Interviewer: What surface of the target, a virion structural protein from unclassified Caudoviricetes, does this 94-residue minibinder cover?

Target: MATKINRGVMYSGTHGNDATAVGIHAGGCASGDIIEFGKLPPGVGIKRVVVGTDRANASAAAEVAIIKDDGSKVVLLTGADINNKMTSADLMLNDVGFDQPLLQVTVSGGAVSASSKLAVYVEYVTLGTK

Starting binder: GIEEMVEELKRQSGEEVKEVSLDEFKKEIKKGNPGILVKYFYDPYDYELGIVMNNENGFLMNMGKEAKDDKDGLIKESDLDKYKDYDFIIIKDQ

Predicted complex (target, then binder):
Amino acid sequence: MATKINRGVMYSGTHGNDATAVGIHAGGCASGDIIEFGKLPPGVGIKRVVVGTDRANASAAAEVAIIKDDGSKVVLLTGADINNKMTSADLMLNDVGFDQPLLQVTVSGGAVSASSKLAVYVEYVTLGTK
Amino acid sequence: GIEEMVEELKRQSGEEVKEVSLDEFKKEIKKGNPGILVKYFYDPYDYELGIVMNNENGFLMNMGKEAKDDKDGLIKESDLDKYKDYDFIIIKDQ
């Protein structure tokens, strides 16, 4: 069973319809843990995601996903190497739902040390639907 | 704009968020406070945004649209000098 770690999520800054959300998690986590950052606005298209840690965390990998209110999951990035690095993916996801979708990161393969910072960064466009 | 981004980051995070100079950005990153750099372009309309974190051997940097694993991103602190005309925002953990 995965442990859910509830964290305050950083805002997205906007320029026109383009926006970015940044989440930072301190304090580490065990392999298998889920870090919940927060909700993106409703009706967004996802353009790019980045995830990483700032320390050696052997074997640590990350999944970045959006959780909708009905519990369904949209995976943005899977198996991202976060061992002392940031990993990114370009996406072409339209509208991830009408509700404010929850951004989360799941760590696998290895733990993230308590001294590490884990960062997630999402570029998105607001599609103006609601 | 930048001011709206800073205010919204404060509201959502509960953290101290401020726009700083490049020199202050470097100092804050070394303390373990992550930072954001951003530049807006107006012909054509676009932007470039990156995240920077501390590392024992320098800084870790990822620039949004241009990010790659080979840019994954261990850089020297002085490599930020080429972004001197960007805006720099620090998220200060309390």
């Amino acid at each position: 069973m995965a442990t859910k770690i509830n964290r305050g999520v950083m805002y997205s800054g906007t320029h026109g319809n383009d926006a970015t959300a940044v989440g930072i998690h301190a304090g580490g986590c065990a392999s298998g843990d889920i870090i919940e950052f927060g909700k993106l606005p409703p009706g967004v298209g996802i353009k790019r995601v980045v995830v990483g840690t700032d320390r050696a965390n052997a074997s640590a990998a990350a999944e970045v996903a959006i959780i909708k209110d009905d519990g369904s999951k949209v995976v943005l990035l899977t198996g991202a190497d976060i061992n002392n690095k940031m990993t990114s993916a370009d996406l072409m996801l339209n509208d991830v739902g009408f509700d404010q979708p929850l951004l989360q990161v799941t760590v696998s393969g290895g733990a993230v040390s308590a001294s590490s910072k884990l960062a997630v960064y999402v570029e998105y466009v607001t599609l103006g639907t609601k | 704009g930048i001011e709206e981004m800073v205010e919204e980051l404060k509201r959502q995070s509960g953290e101290e968020v401020k726009e700083v100079s490049l020199d202050e950005f470097k100092k804050e990153i070394k303390k373990g406070n992550p930072g954001i750099l951003v530049k807006y372009f107006y012909d054509p309309y676009d932007y470039e945004l990156g995240i920077v974190m501390n590392n024992e051997n320098g800084f870790l940097m990822n620039m949004g649209k241009e990010a790659k694993d080979d840019k994954d991103g261990l850089i020297k602190e002085s490599d930020l000098d080429k972004y001197k005309d960007y805006d720099f925002i620090i998220i200060k953990d309390q």

Designer: Mostly strands, with hydrophobic Val22, Ile24, Val50 and Met86 alongside Tyr11, His15 and Tyr121. All structures and binding changes here are computed, with no measurement to confirm them.

Interviewer: Y40S/G73Y mutates a binder strand tyrosine touching target His15 and a loop glycine without steady contact. Does binding go down?

Designer: No, it is predicted to stay level. Ser40 loses target His15, while Tyr73 reaches target Met86 and hydrogen-bonds to Ser88, perhaps compensating.

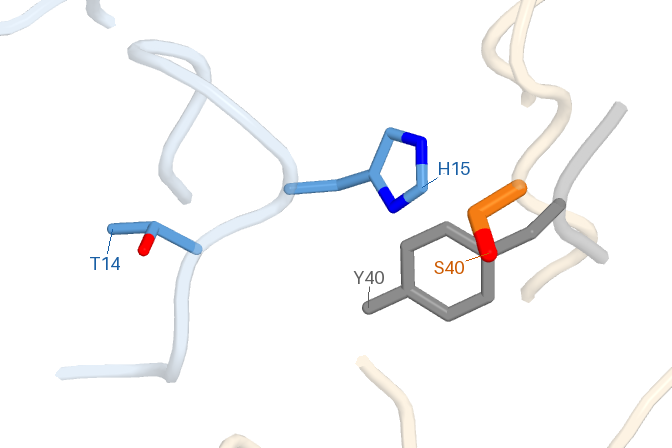
Y40S beside target Thr14 and His15, with the old side chain gray, the new orange and target residues blue. Here and below, any dashes link polar atoms that lie close in one sampled model; the discussion ignores those that don't recur across predictions.

Interviewer: How is binding affected by E8F/M53R? Helical Glu8 grazes target Ser12; strand residue Met53 lies against target Thr53, Asp54, Met86 and Ala119.

Designer: Very negatively, in the prediction. No reliable pose emerges; arginine's charge may suit that partly hydrophobic patch poorly.

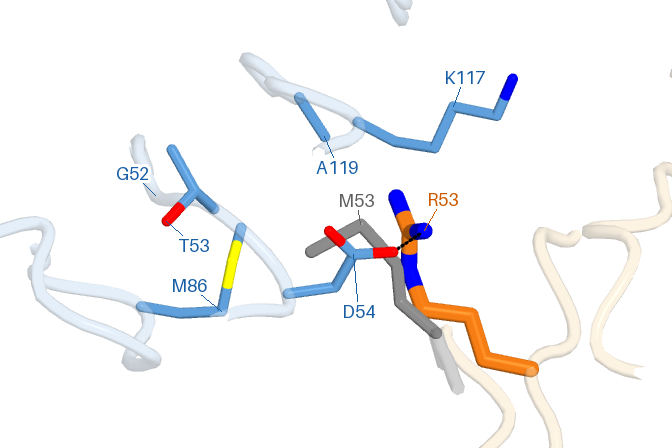
M53R among target Thr53, Asp54, Met86 and Ala119.

Interviewer: Would the loop mutations A67V/D72Q give a firmer hold? Ala67's backbone hydrogen-bonds to target Arg48; binder Asp72 has no lasting contact.

Designer: No, the modelled hold is about as firm. Neither new residue engages the target, suggesting that bond contributes little.

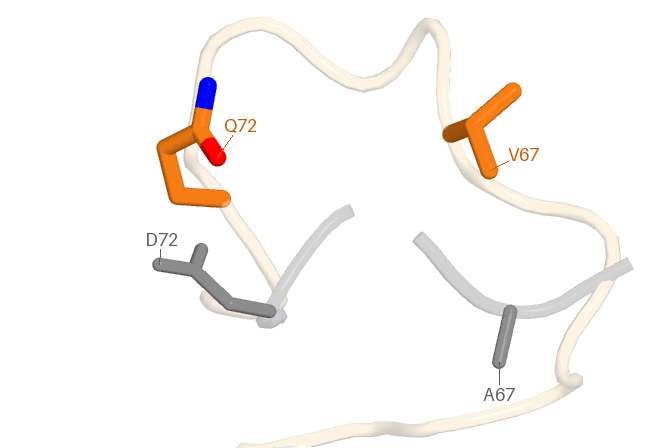
A67V/D72Q, with the old binder overlaid on the new pose and no target residue near enough to draw.

Interviewer: Does the binder attach better after L9I/N62A? Helical Leu9 touches target Tyr11; strand residue Asn62 touches target Val50 and Met86.

Designer: Yes, it is predicted to attach far better, and becomes the current lead. The pose shifts: Ile9 keeps target Tyr11, Ala62 meets target Val50 and Tyr121, and binder Ile51 gains target Ile24. A small nonpolar residue may seat the strand better, though neither mutation is tested alone.

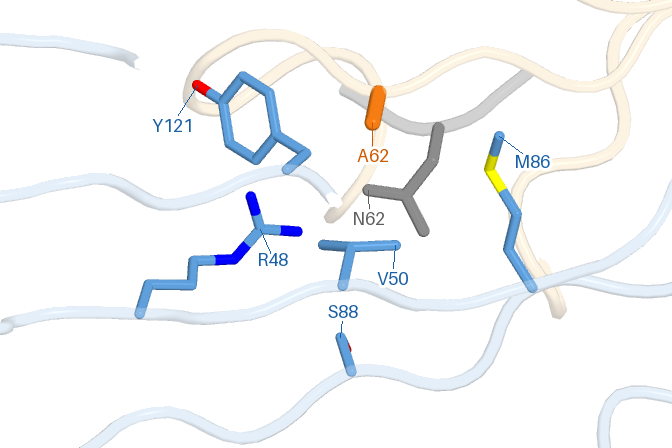
N62A near target Val50, Met86 and Tyr121.

Interviewer: Does M53D/G64F favour binding? Met53 now touches target Thr53, Asp54, Lys117 and Ala119; loop Gly64's backbone hydrogen-bonds to target Arg48 and Tyr121.

Designer: It strongly disfavours predicted binding, leaving no dependable pose. Aspartate might repel target Asp54, or phenylalanine might crowd the loop.

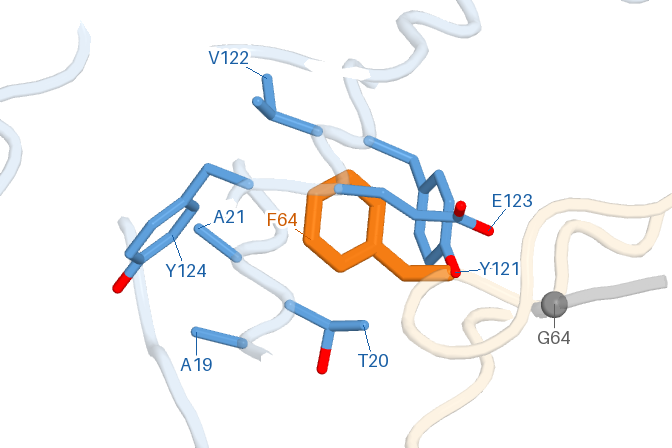
G64F overlaid on the earlier pose, near target Thr20, Tyr121 and Glu123.

Interviewer: Does E48D/A62L outperform the current lead? Strand residue Glu48 touches target His15 and Thr20, near like-charged Asp18; Ala62 touches target Val50 and Tyr121.

Designer: No, it is predicted to underperform badly. Asp48 disengages, Leu62 adds target Met86, and the pose shifts, breaking binder Leu49's backbone bond to target Thr20. Leucine's bulk may displace the sheet.

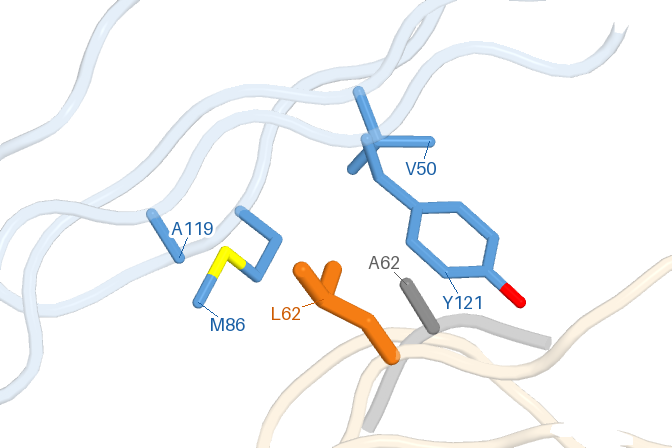
A62L beside target Val50, Met86 and Tyr121.

Interviewer: Does binding drop with L49R/I51L? On one strand, Leu49's side chain touches target Tyr11, Ser12 and Val22, and Ile51 touches target Val22 and Ile24.

Designer: Yes, computed binding drops sharply. In a shifted pose, Leu51 keeps both partners, while Arg49 hydrogen-bonds to target Thr20 and Tyr121, probably a poor exchange for hydrophobic packing.

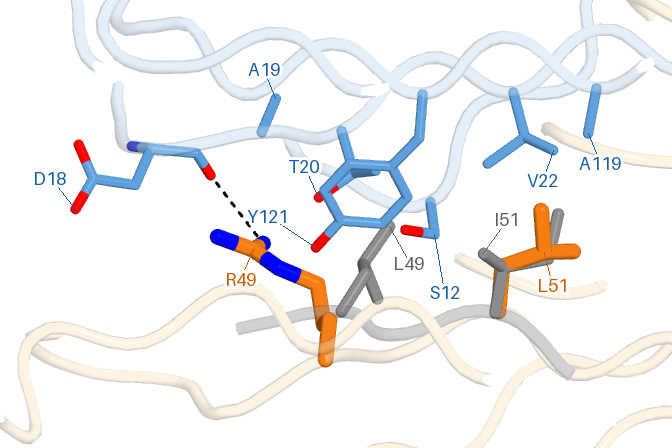
L49R/I51L near target Thr20, Val22 and Tyr121, with the old binder overlaid on the new pose.

Interviewer: How does I9L/L49F affect binding? It replaces that same leucine and the isoleucine against target Tyr11.

Designer: Very negatively, as modelled. Both new residues touch target Met10 instead of Tyr11, though Phe49 retains target Ser12 and Val22. Leaving Tyr11 may be the cost.

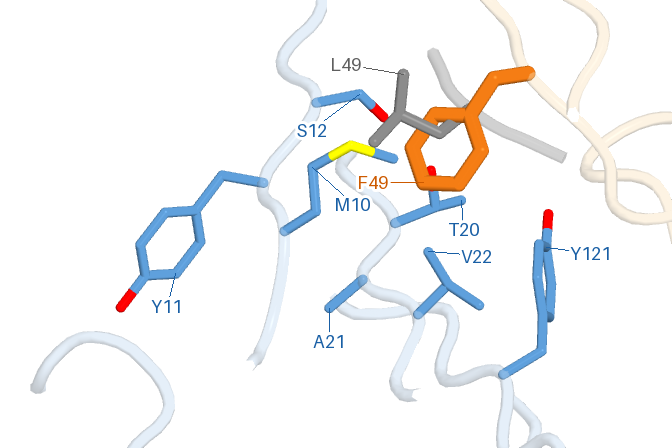
L49F among target Met10, Tyr11, Ser12 and Val22.

Interviewer: Would D46T/D72S hold more firmly? In the current lead's loops, Asp46 hydrogen-bonds to target His15, and Asp72 salt-bridges target Lys85 and pairs backbones with Met86.

Designer: No, the expected hold is far weaker. Thr46 touches target Thr14 and Ser72 hydrogen-bonds to target Arg48, apparently poor substitutes for the acids' interactions.

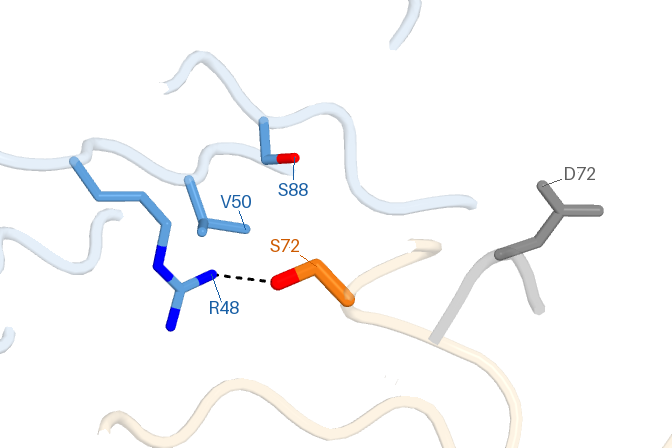
D72S near target Arg48, Val50 and Ser88, with the old binder overlaid on the new pose.

Interviewer: Does I9D/E48K attach better? Ile9 rests on target Tyr11, and Glu48 on target His15 and Thr20.

Designer: No, it is predicted to attach less well. Both positions lose contact and the pose moves. Aspartate probably cannot replace a hydrophobic partner for the aromatic ring.

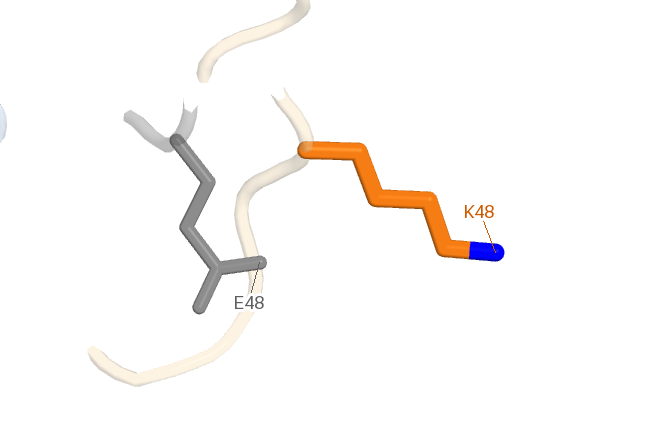
E48K, with the old binder overlaid on the new pose and no target residue within drawing range.

Interviewer: Does M53I/L60I favour binding? Met53 covers the patch around target Thr53 and Ala119; strand residue Leu60 touches target Lys85 and Met86.

Designer: It heavily disfavours modelled binding. Ile60 keeps its partners, but Ile53 reaches only target Asp54 and Met86. Methionine's flexible length may matter.

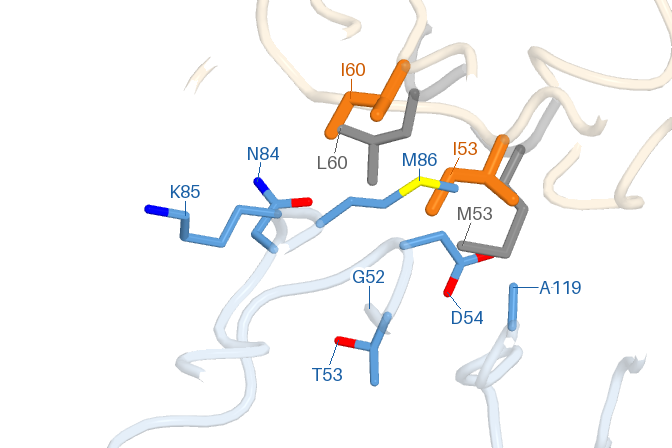
M53I/L60I beside target Thr53, Asp54, Lys85 and Met86.

Interviewer: Does E15Y/D46E outperform the current lead? Binder loop residue Glu15 has no stable contact; Asp46 hydrogen-bonds to target His15.

Designer: Yes, this candidate is predicted to bind better and becomes the current lead. Tyr15 lies against target Arg7 and Ala26, hydrogen-bonding to both, while Glu46 touches target His15 without the bond. The added patch plausibly helps, although the mutations come together.

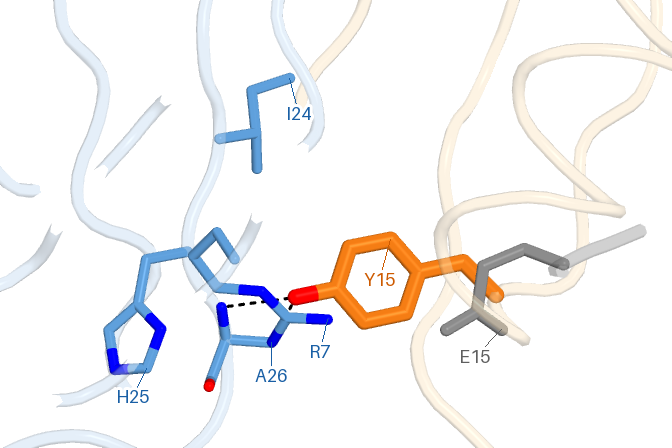
E15Y beside target Arg7, Ile24, His25 and Ala26.

Interviewer: Does binding fall with Y15E/P34Y, replacing that tyrosine and a loop proline against target Ile24 and Lys117?

Designer: Yes, predicted binding falls steeply. Tyr34 keeps proline's partners, but Glu15 makes no steady contact and the pose shifts. Losing the target's Arg7 patch probably contributes.

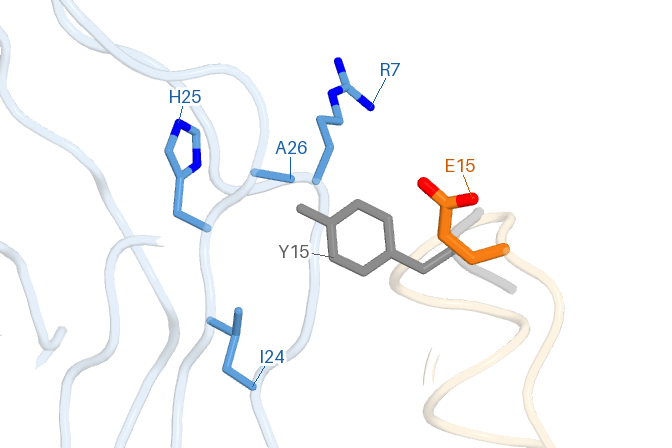
Y15E near target Arg7 and Ala26.

Interviewer: What does Y15N/I51V do to binding? Tyr15 contacts target Arg7 and Ala26; Ile51 contacts target Val22, Ile24 and Ala119.

Designer: The computed effect is strongly negative. Val51 keeps those partners, while Asn15 disengages, perhaps being too short.

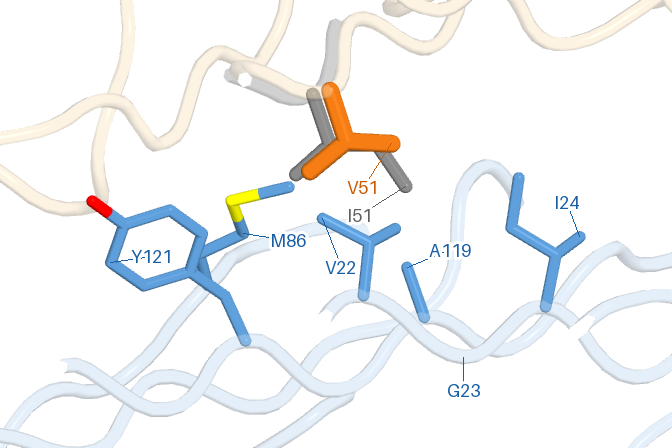
I51V among target Val22, Ile24 and Ala119.

Interviewer: Would F41I/I51V hold more firmly? It pairs the same Ile51 mutation with one at loop Phe41, which touches target His15.

Designer: No, about as firmly, by prediction. Ile41 retains target His15, and Val51 touches only target Val22. Valine seems tolerable, pointing to Y15N as the previous candidate's problem.

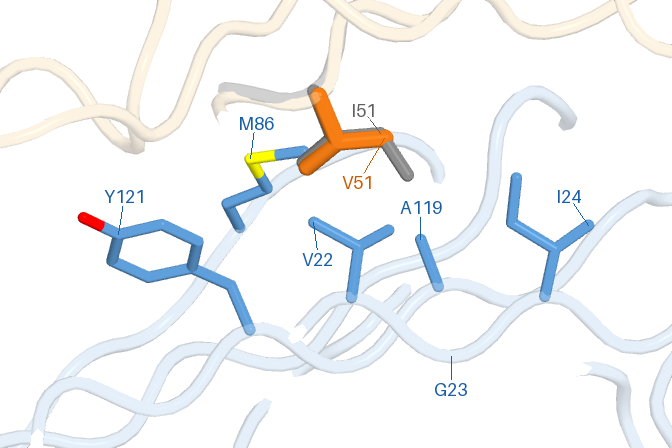
I51V with target Val22, Ile24 and Tyr121.

Interviewer: Does F41M/L49Q attach better? Phe41 meets target His15; Leu49 meets target Tyr11, Ser12 and Val22.

Designer: No, modelled attachment is far poorer. Met41 loses contact, and Gln49 hydrogen-bonds to target Ser12, Thr20 and Tyr121. Again, polar bonds seem unable to replace leucine's fit.

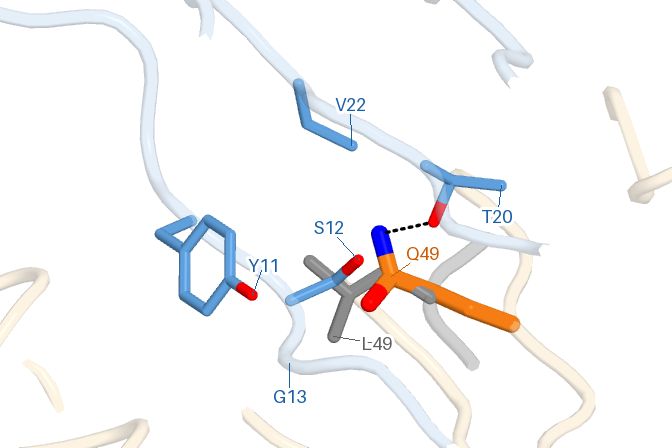
L49Q beside target Tyr11, Ser12, Thr20 and Val22.

Interviewer: Which candidate is best overall?

Designer: The one carrying L9I/E15Y/D46E/N62A, predicted to bind far better than the start, with a confidently modelled interface.

Its sequence: GIEEMVEEIKRQSGYEVKEVSLDEFKKEIKKGNPGILVKYFYDPYEYELGIVMNNENGFLMAMGKEAKDDKDGLIKESDLDKYKDYDFIIIKDQ

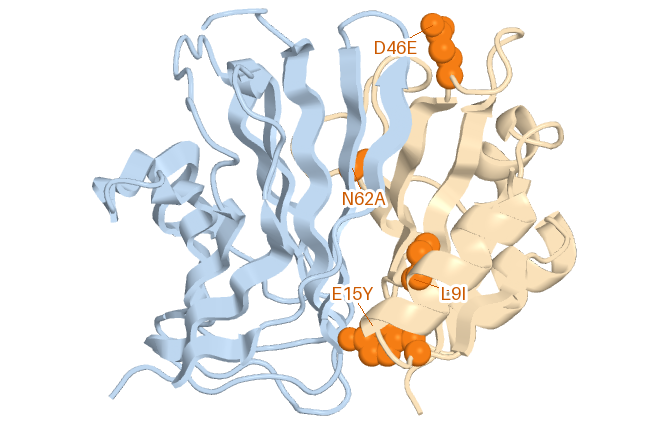
The final complex, target pale blue and binder pale orange, with side chains differing from the start as orange spheres.

Interviewer: What does this target want from a binder?

Designer: The predictions favour closely fitted hydrophobic side chains: Ile9 and Leu49 on target Tyr11, isoleucine or valine at 51 on target Val22, flexible Met53 across target Thr53 and Ala119, and small Ala62 against target Val50 and Tyr121. In the loops, they favour Tyr15 on target Arg7 and Ala26, and possibly acids at 46 and 72. Paired mutations leave individual blame uncertain, but the predictions argue against charge at binder positions 9 and 53, polar or aromatic replacements at 49, losing the ring at 15, and bulk at 62 or 64.